The target is a UPF0489 family protein from Marinilabilia salmonicolor, or possibly one domain of it. Its sequence is: MTNSIYCLRHRANINTFLTKSKTVVVYEDHRYILNILRYAFEHKILEKPINVISFDYHSDSYDNPSLLTLENINKVKSLGLKEFWNFIEFEHSIQDDDWLVSGMEYGLINDVALMFVKEIFSGIDFNKPYFDTEQNVHNPILIDTKSNSMEINTFKKIMENKFILDIDLDFASKVIEDKIYPYSSDELDVFF

The site considered here is a patch of strands, helices and loops, with hydrophobic and charged side chains. The structures and binding effects that follow all come from computation, and none is measured.

The starting design, a 63-residue minibinder, is the initial running best: SLKKELKKLISLLQKYKSEEKKEKRSISPSSELKKNVDKAFFNFKKELEKTFGKYNAVLFIIN

The two are predicted to dock like this:
Amino acid sequence: MTNSIYCLRHRANINTFLTKSKTVVVYEDHRYILNILRYAFEHKILEKPINVISFDYHSDSYDNPSLLTLENINKVKSLGLKEFWNFIEFEHSIQDDDWLVSGMEYGLINDVALMFVKEIFSGIDFNKPYFDTEQNVHNPILIDTKSNSMEINTFKKIMENKFILDIDLDFASKVIEDKIYPYSSDELDVFF
Amino acid sequence: SLKKELKKLISLLQKYKSEEKKEKRSISPSSELKKNVDKAFFNFKKELEKTFGKYNAVLFIIN
Repeated sequence: MTNSIYCLRHRANINTFLTKSKTVVVYEDHRYILNILRYAFEHKILEKPINVISFDYHSDSYDNPSLLTLENINKVKSLGLKEFWNFIEFEHSIQDDDWLVSGMEYGLINDVALMFVKEIFSGIDFNKPYFDTEQNVHNPILIDTKSNSMEINTFKKIMENKFILDIDLDFASKVIEDKIYPYSSDELDVFF
Repeated sequence: SLKKELKKLISLLQKYKSEEKKEKRSISPSSELKKNVDKAFFNFKKELEKTFGKYNAVLFIIN
């Protein structure tokens, strides 16, 4: 039963988009990357875990303690698709800052490169590997024009395997009084 | 360049997301906009490869 693209809370038809060679999925909250990945793995469109390259203004690095207990991780890994999507909706941060660490812990995400981050949230340390509760090794890294050769080598390894290219549109947005405004083409020049 | 292609891609993605919201929850942006987004992704992926080397992107996600 394809009962669940509509559980993603967004207009994207994930099944249609994922089965085409130039698949684009549009959603509103960053935590829903986990929902898209779980759907793709469940329907054998992709194989878990998968690498992510994300263009994001924020690091989304929060290692949310309420989500990272062994009990919760084991529970989440056993959820069916509907229950998983419901869990992501209600138990993950509304700030959309805990998807990266949780995604690694849930066995969905392997390595991650966050590109050109401008604001680093409290959370994991991007200067060292992340060891999940099953002792798998993950390499969450930050990449920019000043990255050293070790970071570039890790990024190349991420790109040599299959990966999701994620673009958070707030990447180029400016924040004014807790609101996000899209940048014009001229404002993007200032940003880069 | 990578910077140029990223700017173009972001502009088109912002327009894509705006058209999707405007046409109710279940519709696609115009086919011309989809083609332009696909072209921008292709060009951006080429610039990524030039800057950072070979890569294997399998899915694009926008939020």

Trial 1 edits A to I at loop position 57 and N to F at strand position 63. The starting design has no reliable pose, so neither old residue has known contacts. Edited this way, the binder is predicted to bind about as strongly. Its placement stays uncertain, and the edits are set aside.

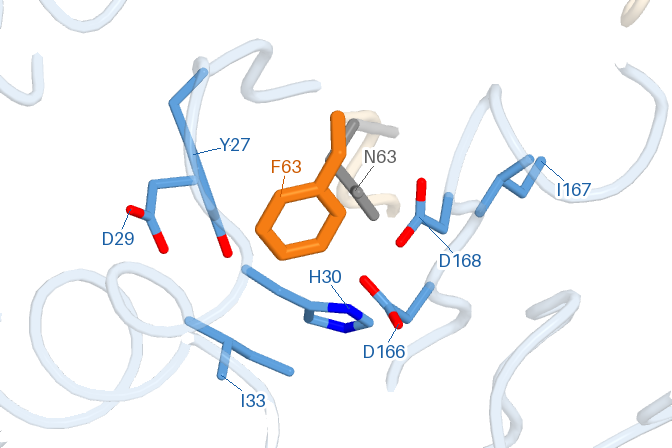
N to F at position 63 near target Y27, H30 and D168, with the old side chain gray, the new one orange and target residues blue. The close-ups each come from a single predicted structure, whose polar contacts are dashed; the text counts only contacts that most of the models share.

Trial 2 edits R to P at position 25, in the first helix, and F to W at position 41, in the second, both without established contacts. Predicted binding drops, and the edits are discarded. There is still no dependable pose to explain this, though proline may disturb the helix.

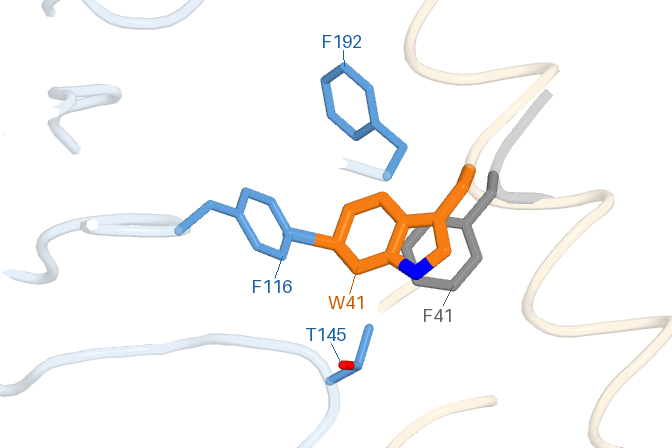
F to W at position 41 with target F116, T145 and F192, the old binder overlaid on the new pose.

Trial 3 edits G to L at position 53 and A to D at position 57, loop residues with no known partners. The model says the pair weakens the interface, so neither is kept. The binder remains unplaced, leaving the cause open.

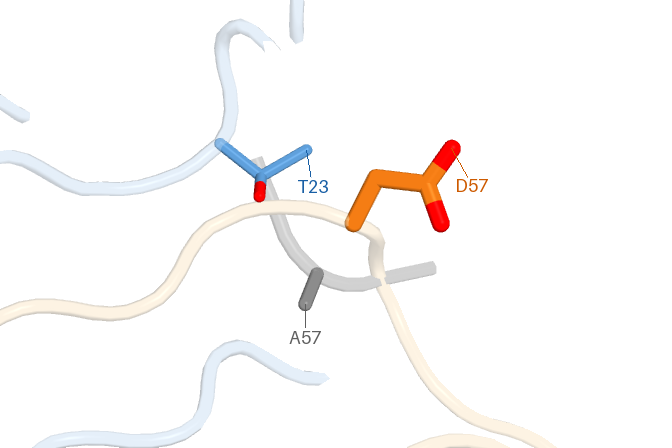
A to D at position 57 with target T23, the old binder overlaid on the new pose.

Trial 4 edits E to M at position 20 and K to E at position 21, first-helix residues whose contacts are also unknown. The pair reads as a non-event for predicted binding. No clear pose emerges, and the starting design stays the running best.

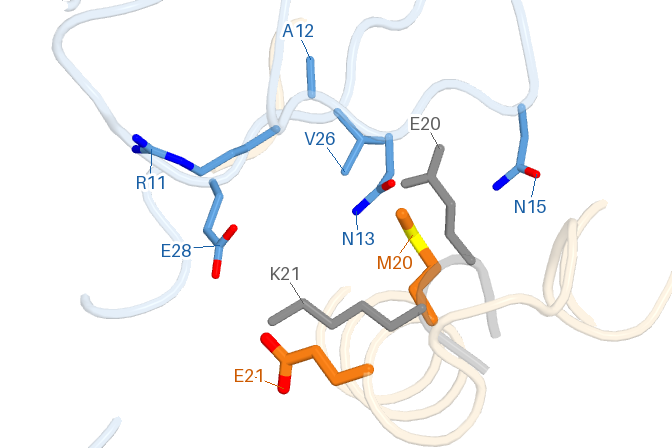
E to M at position 20 and K to E at position 21, near target N15, V26 and E28.

Trial 5 edits A to M at loop position 57 and I to L at strand position 61, again without established contacts. From what the model says, this likely enhances binding, and it becomes the running best.

The binder now has a credible pose. Its M57 rests against target F163 and L165 and hydrogen-bonds to the backbone of target K22. Its L61 sits among target V25, Y27, I33, I36, I164 and D166, making backbone hydrogen bonds with target L165 and I167. Leucine may fit this largely hydrophobic pocket better than an isoleucine branched next to the backbone, but either edit could be responsible.

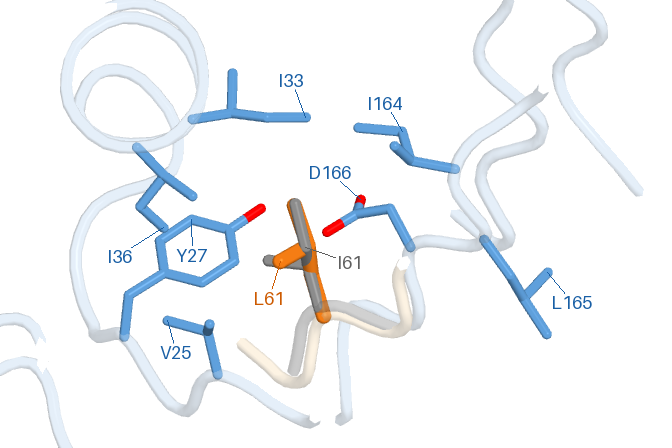
I to L at position 61 among target V25, Y27, I33, I36 and I164.

Trial 6 edits L to K at position 9 and I to L at position 62. The binder's L9, in the first helix, only grazes target I167. Its strand residue I62 contacts target V24, V26 and L169 and pairs its backbone with target V25 and Y27. The edits leave the predicted hold looser than that of the running best, and are dropped. The pose becomes uncertain, perhaps because lysine brings charge near a hydrophobic surface, or because this spot prefers isoleucine's shape.

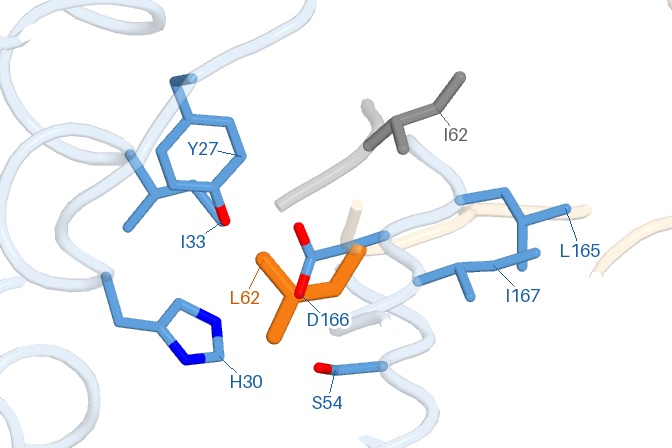
I to L at position 62 with target Y27, I33 and I167, the variant overlaid on the earlier pose.

Trial 7 edits M to E at position 57 and F to A at position 60. The binder's M57 lies against target F163 and L165. Its strand residue F60 touches target V24, L165 and I167 and pairs with the backbone of target T23 and V25. With these edits, the binder is expected to bind far more strongly, and both carry forward.

The new E57 keeps the packing and forms a salt bridge with target K22, while A60 retains only the backbone pairing with target V25. Elsewhere, binder K3 gains a salt bridge to target D189, and binder D38 a hydrogen bond to target T19. Matched charges, relief of crowding at position 60, or both may explain the gain.

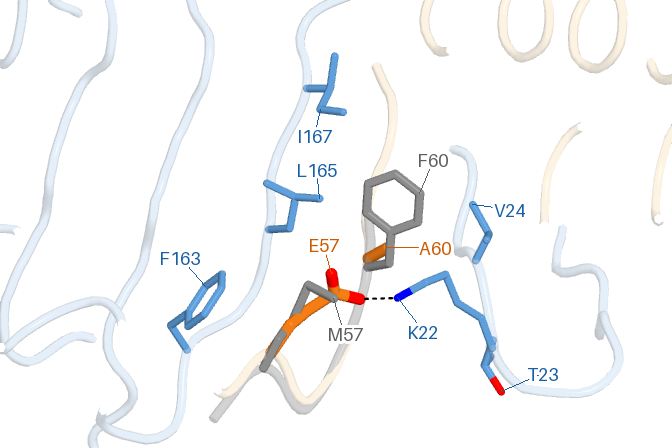
M to E at position 57 and F to A at position 60, with target K22, V24, F163 and L165.

Trial 8 edits Y to L at position 55 and L to M at position 59. The binder's loop residue Y55 lies against target M159 and F163, and its strand residue L59 against target V25 and I164. Modelled binding drops, and the running best stands. The new L55 touches only target M159, while M59 shifts to target T23 and L46. The binder's loop also loses contacts with target E160, suggesting a poorer fit there.

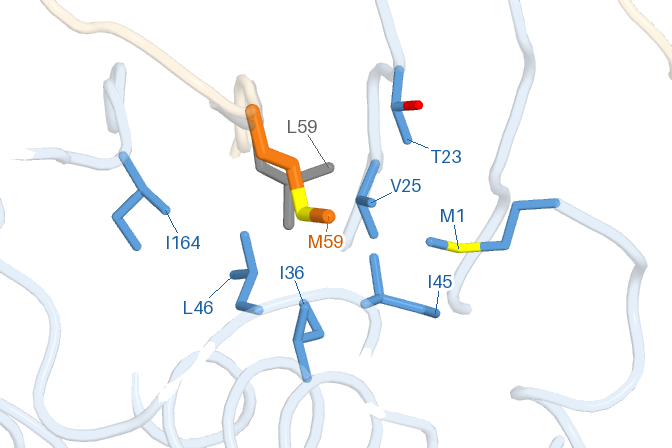
L to M at position 59 with target T23, V25, L46 and I164.

Trial 9 edits K to E at position 3 and I to Y at position 62. The binder's K3, in the first helix, forms a salt bridge with target D189 and touches target F192. Its I62 contacts target V24, V26 and L169. The model says the pair greatly weakens the interface, and it is rejected. No reliable pose remains. Glutamate would plausibly repel target D189, and tyrosine may be too bulky for isoleucine's place.

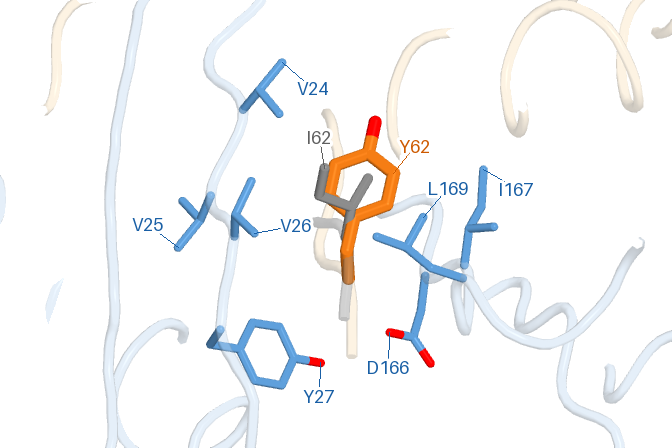
I to Y at position 62 with target V24, V26 and L169.

Trial 10 edits F to Y at position 52 and V to P at position 58. The binder's F52, in the second helix, rests on target I152, F155 and M159. Its loop residue V58 touches target L46 and K162 and hydrogen-bonds, backbone to backbone, with target F163. This comes out as a large loss for predicted binding and is not kept. The pose is again uncertain. Proline lacks the amide hydrogen that pairing may need, and tyrosine may push a hydroxyl into a nonpolar patch.

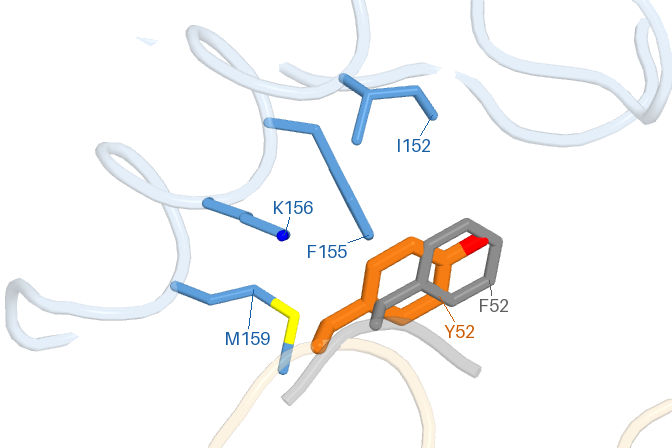
F to Y at position 52 with target I152, F155 and M159.

Trial 11 edits Q to K at position 14 and Y to L at position 55. The binder's Q14, in the first helix, touches target L169, and its Y55 touches target M159 and F163. By the model's account, the pair likely diminishes binding greatly, so it is discarded. Both new residues keep those partners, and the direct contacts do not explain the loss. Elsewhere, the salt bridge to target D189 and some packing on target E160 disappear. Leucine at 55 recurs from trial 8, hinting that the aromatic ring matters.

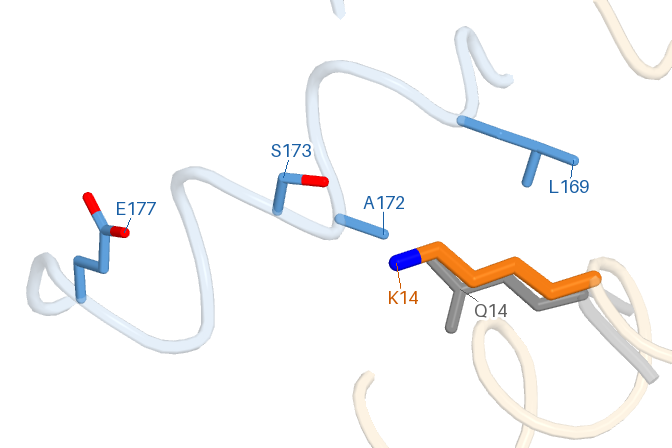
Q to K at position 14 with target L169, A172 and S173.

Trial 12 edits A to G at position 60 and I to V at position 62. The binder's A60 pairs with the backbone of target V25, and its I62 contacts target V24, V26 and L169. The edits leave the computed hold far looser, and neither is retained. Backbone pairing survives, but V62 no longer reaches target V26, and binder D38 loses its hydrogen bonds to target T19 and S21. Valine may underfill the space, and glycine may make the strand too flexible.

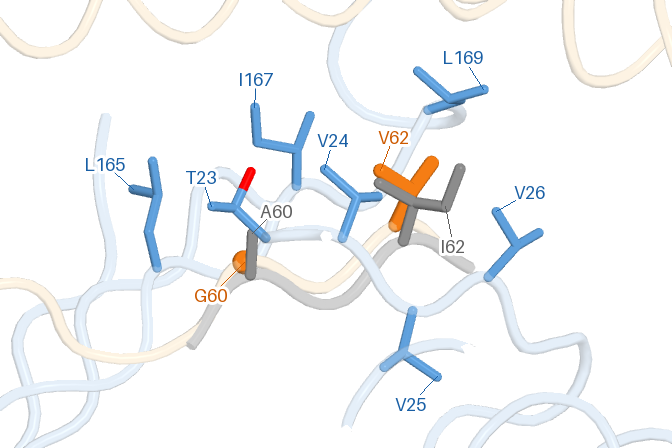
A to G at position 60 and I to V at position 62, with target V24, V25, V26 and L169.

Trial 13 edits K to F at position 7 and F to D at position 42, helical residues with no lasting target contact. So edited, the binder is predicted to bind about as strongly, and the running best stays. The new F7 reaches target L188, while D42 has no regular partner. The added contact may be too peripheral to matter.

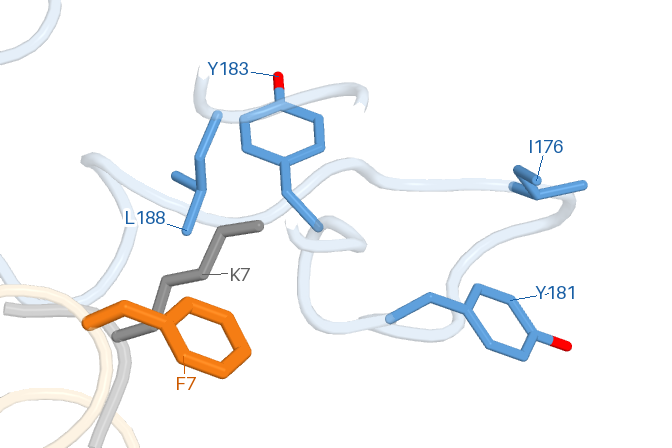
K to F at position 7 with target Y181, Y183 and L188.

Trial 14 edits L to Y at position 2 and F to E at position 41. The binder's L2, in the first helix, has no persistent contact, while its F41 lies against target K22, V24 and L165. Predicted binding drops sharply, and the pair is abandoned. The new Y2 touches target F116 and E41 forms a salt bridge with target K22, but binder K3 loses target D189. The new ion pair probably cannot replace the ring's hydrophobic packing, though the edit at position 2 may also contribute.

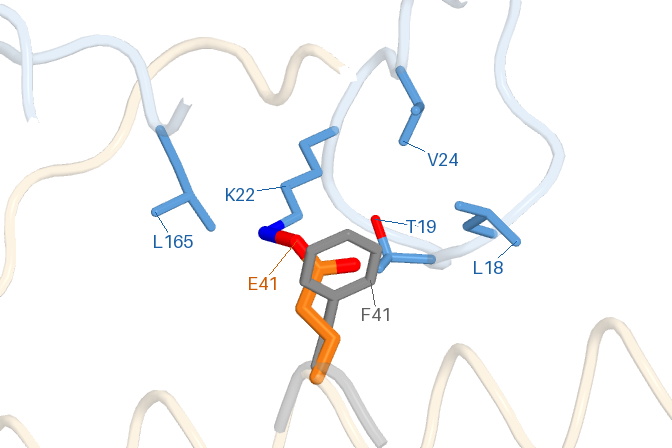
F to E at position 41 with target K22, V24 and L165.

Trial 15 edits S to A at position 11 and E to V at position 20, both in the first helix. The binder's S11 has no consistent contact, and its E20 only brushes target N15 and V26. The model says the pair leaves the interface essentially intact, and the running best is unchanged. The new V20 touches target N15 and A11 stays free, suggesting that both positions are marginal.

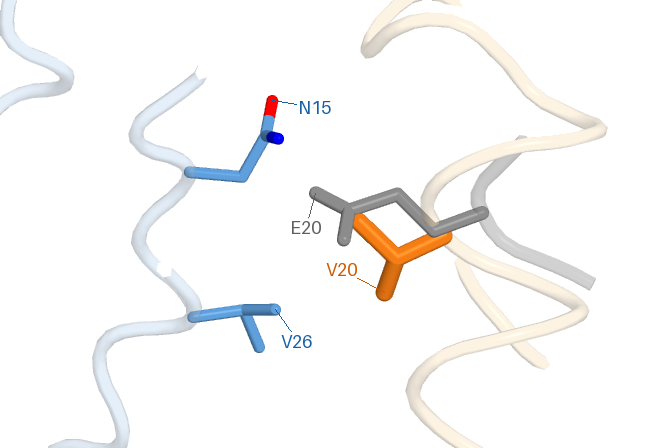
E to V at position 20 with target N15 and V26.

The overall best is the design from trial 7, predicted to bind far better than the start. It carries A to E at position 57, F to A at position 60 and I to L at position 61: SLKKELKKLISLLQKYKSEEKKEKRSISPSSELKKNVDKAFFNFKKELEKTFGKYNEVLALIN

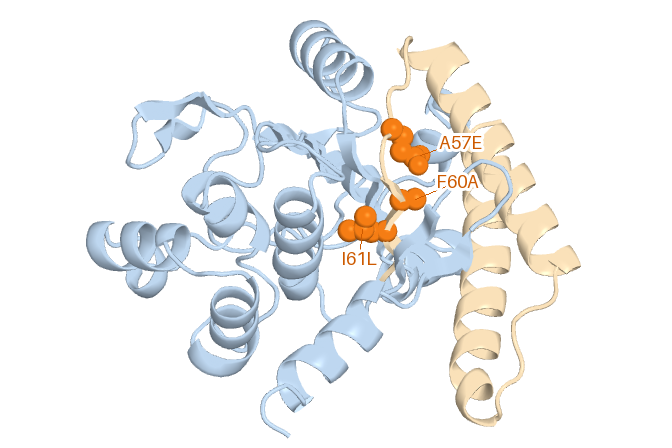
The whole final complex, with the target pale blue, the binder pale orange and side chains that differ from the start as orange spheres.

The predictions favor a binder whose residues 56 to 63 run along the target, pairing backbones with target V25 and Y27 on one side and target F163, L165 and I167 on the other. The preferred strand has leucines at 59 and 61, the latter reaching target I33 and I36, a small alanine at 60, and isoleucine at 62 against target V24, V26 and L169. Around it, the model favors aromatic rings at binder positions 41, 52 and 55 on hydrophobic patches, glutamate at 57 facing target K22, and lysine at 3 facing target D189.

The predictions argue against proline at binder position 58, glycine at 60, negative charge at 3 or 41, and leucine, tyrosine or valine at 62. Because every edit comes paired with another, these preferences for single positions remain inferences.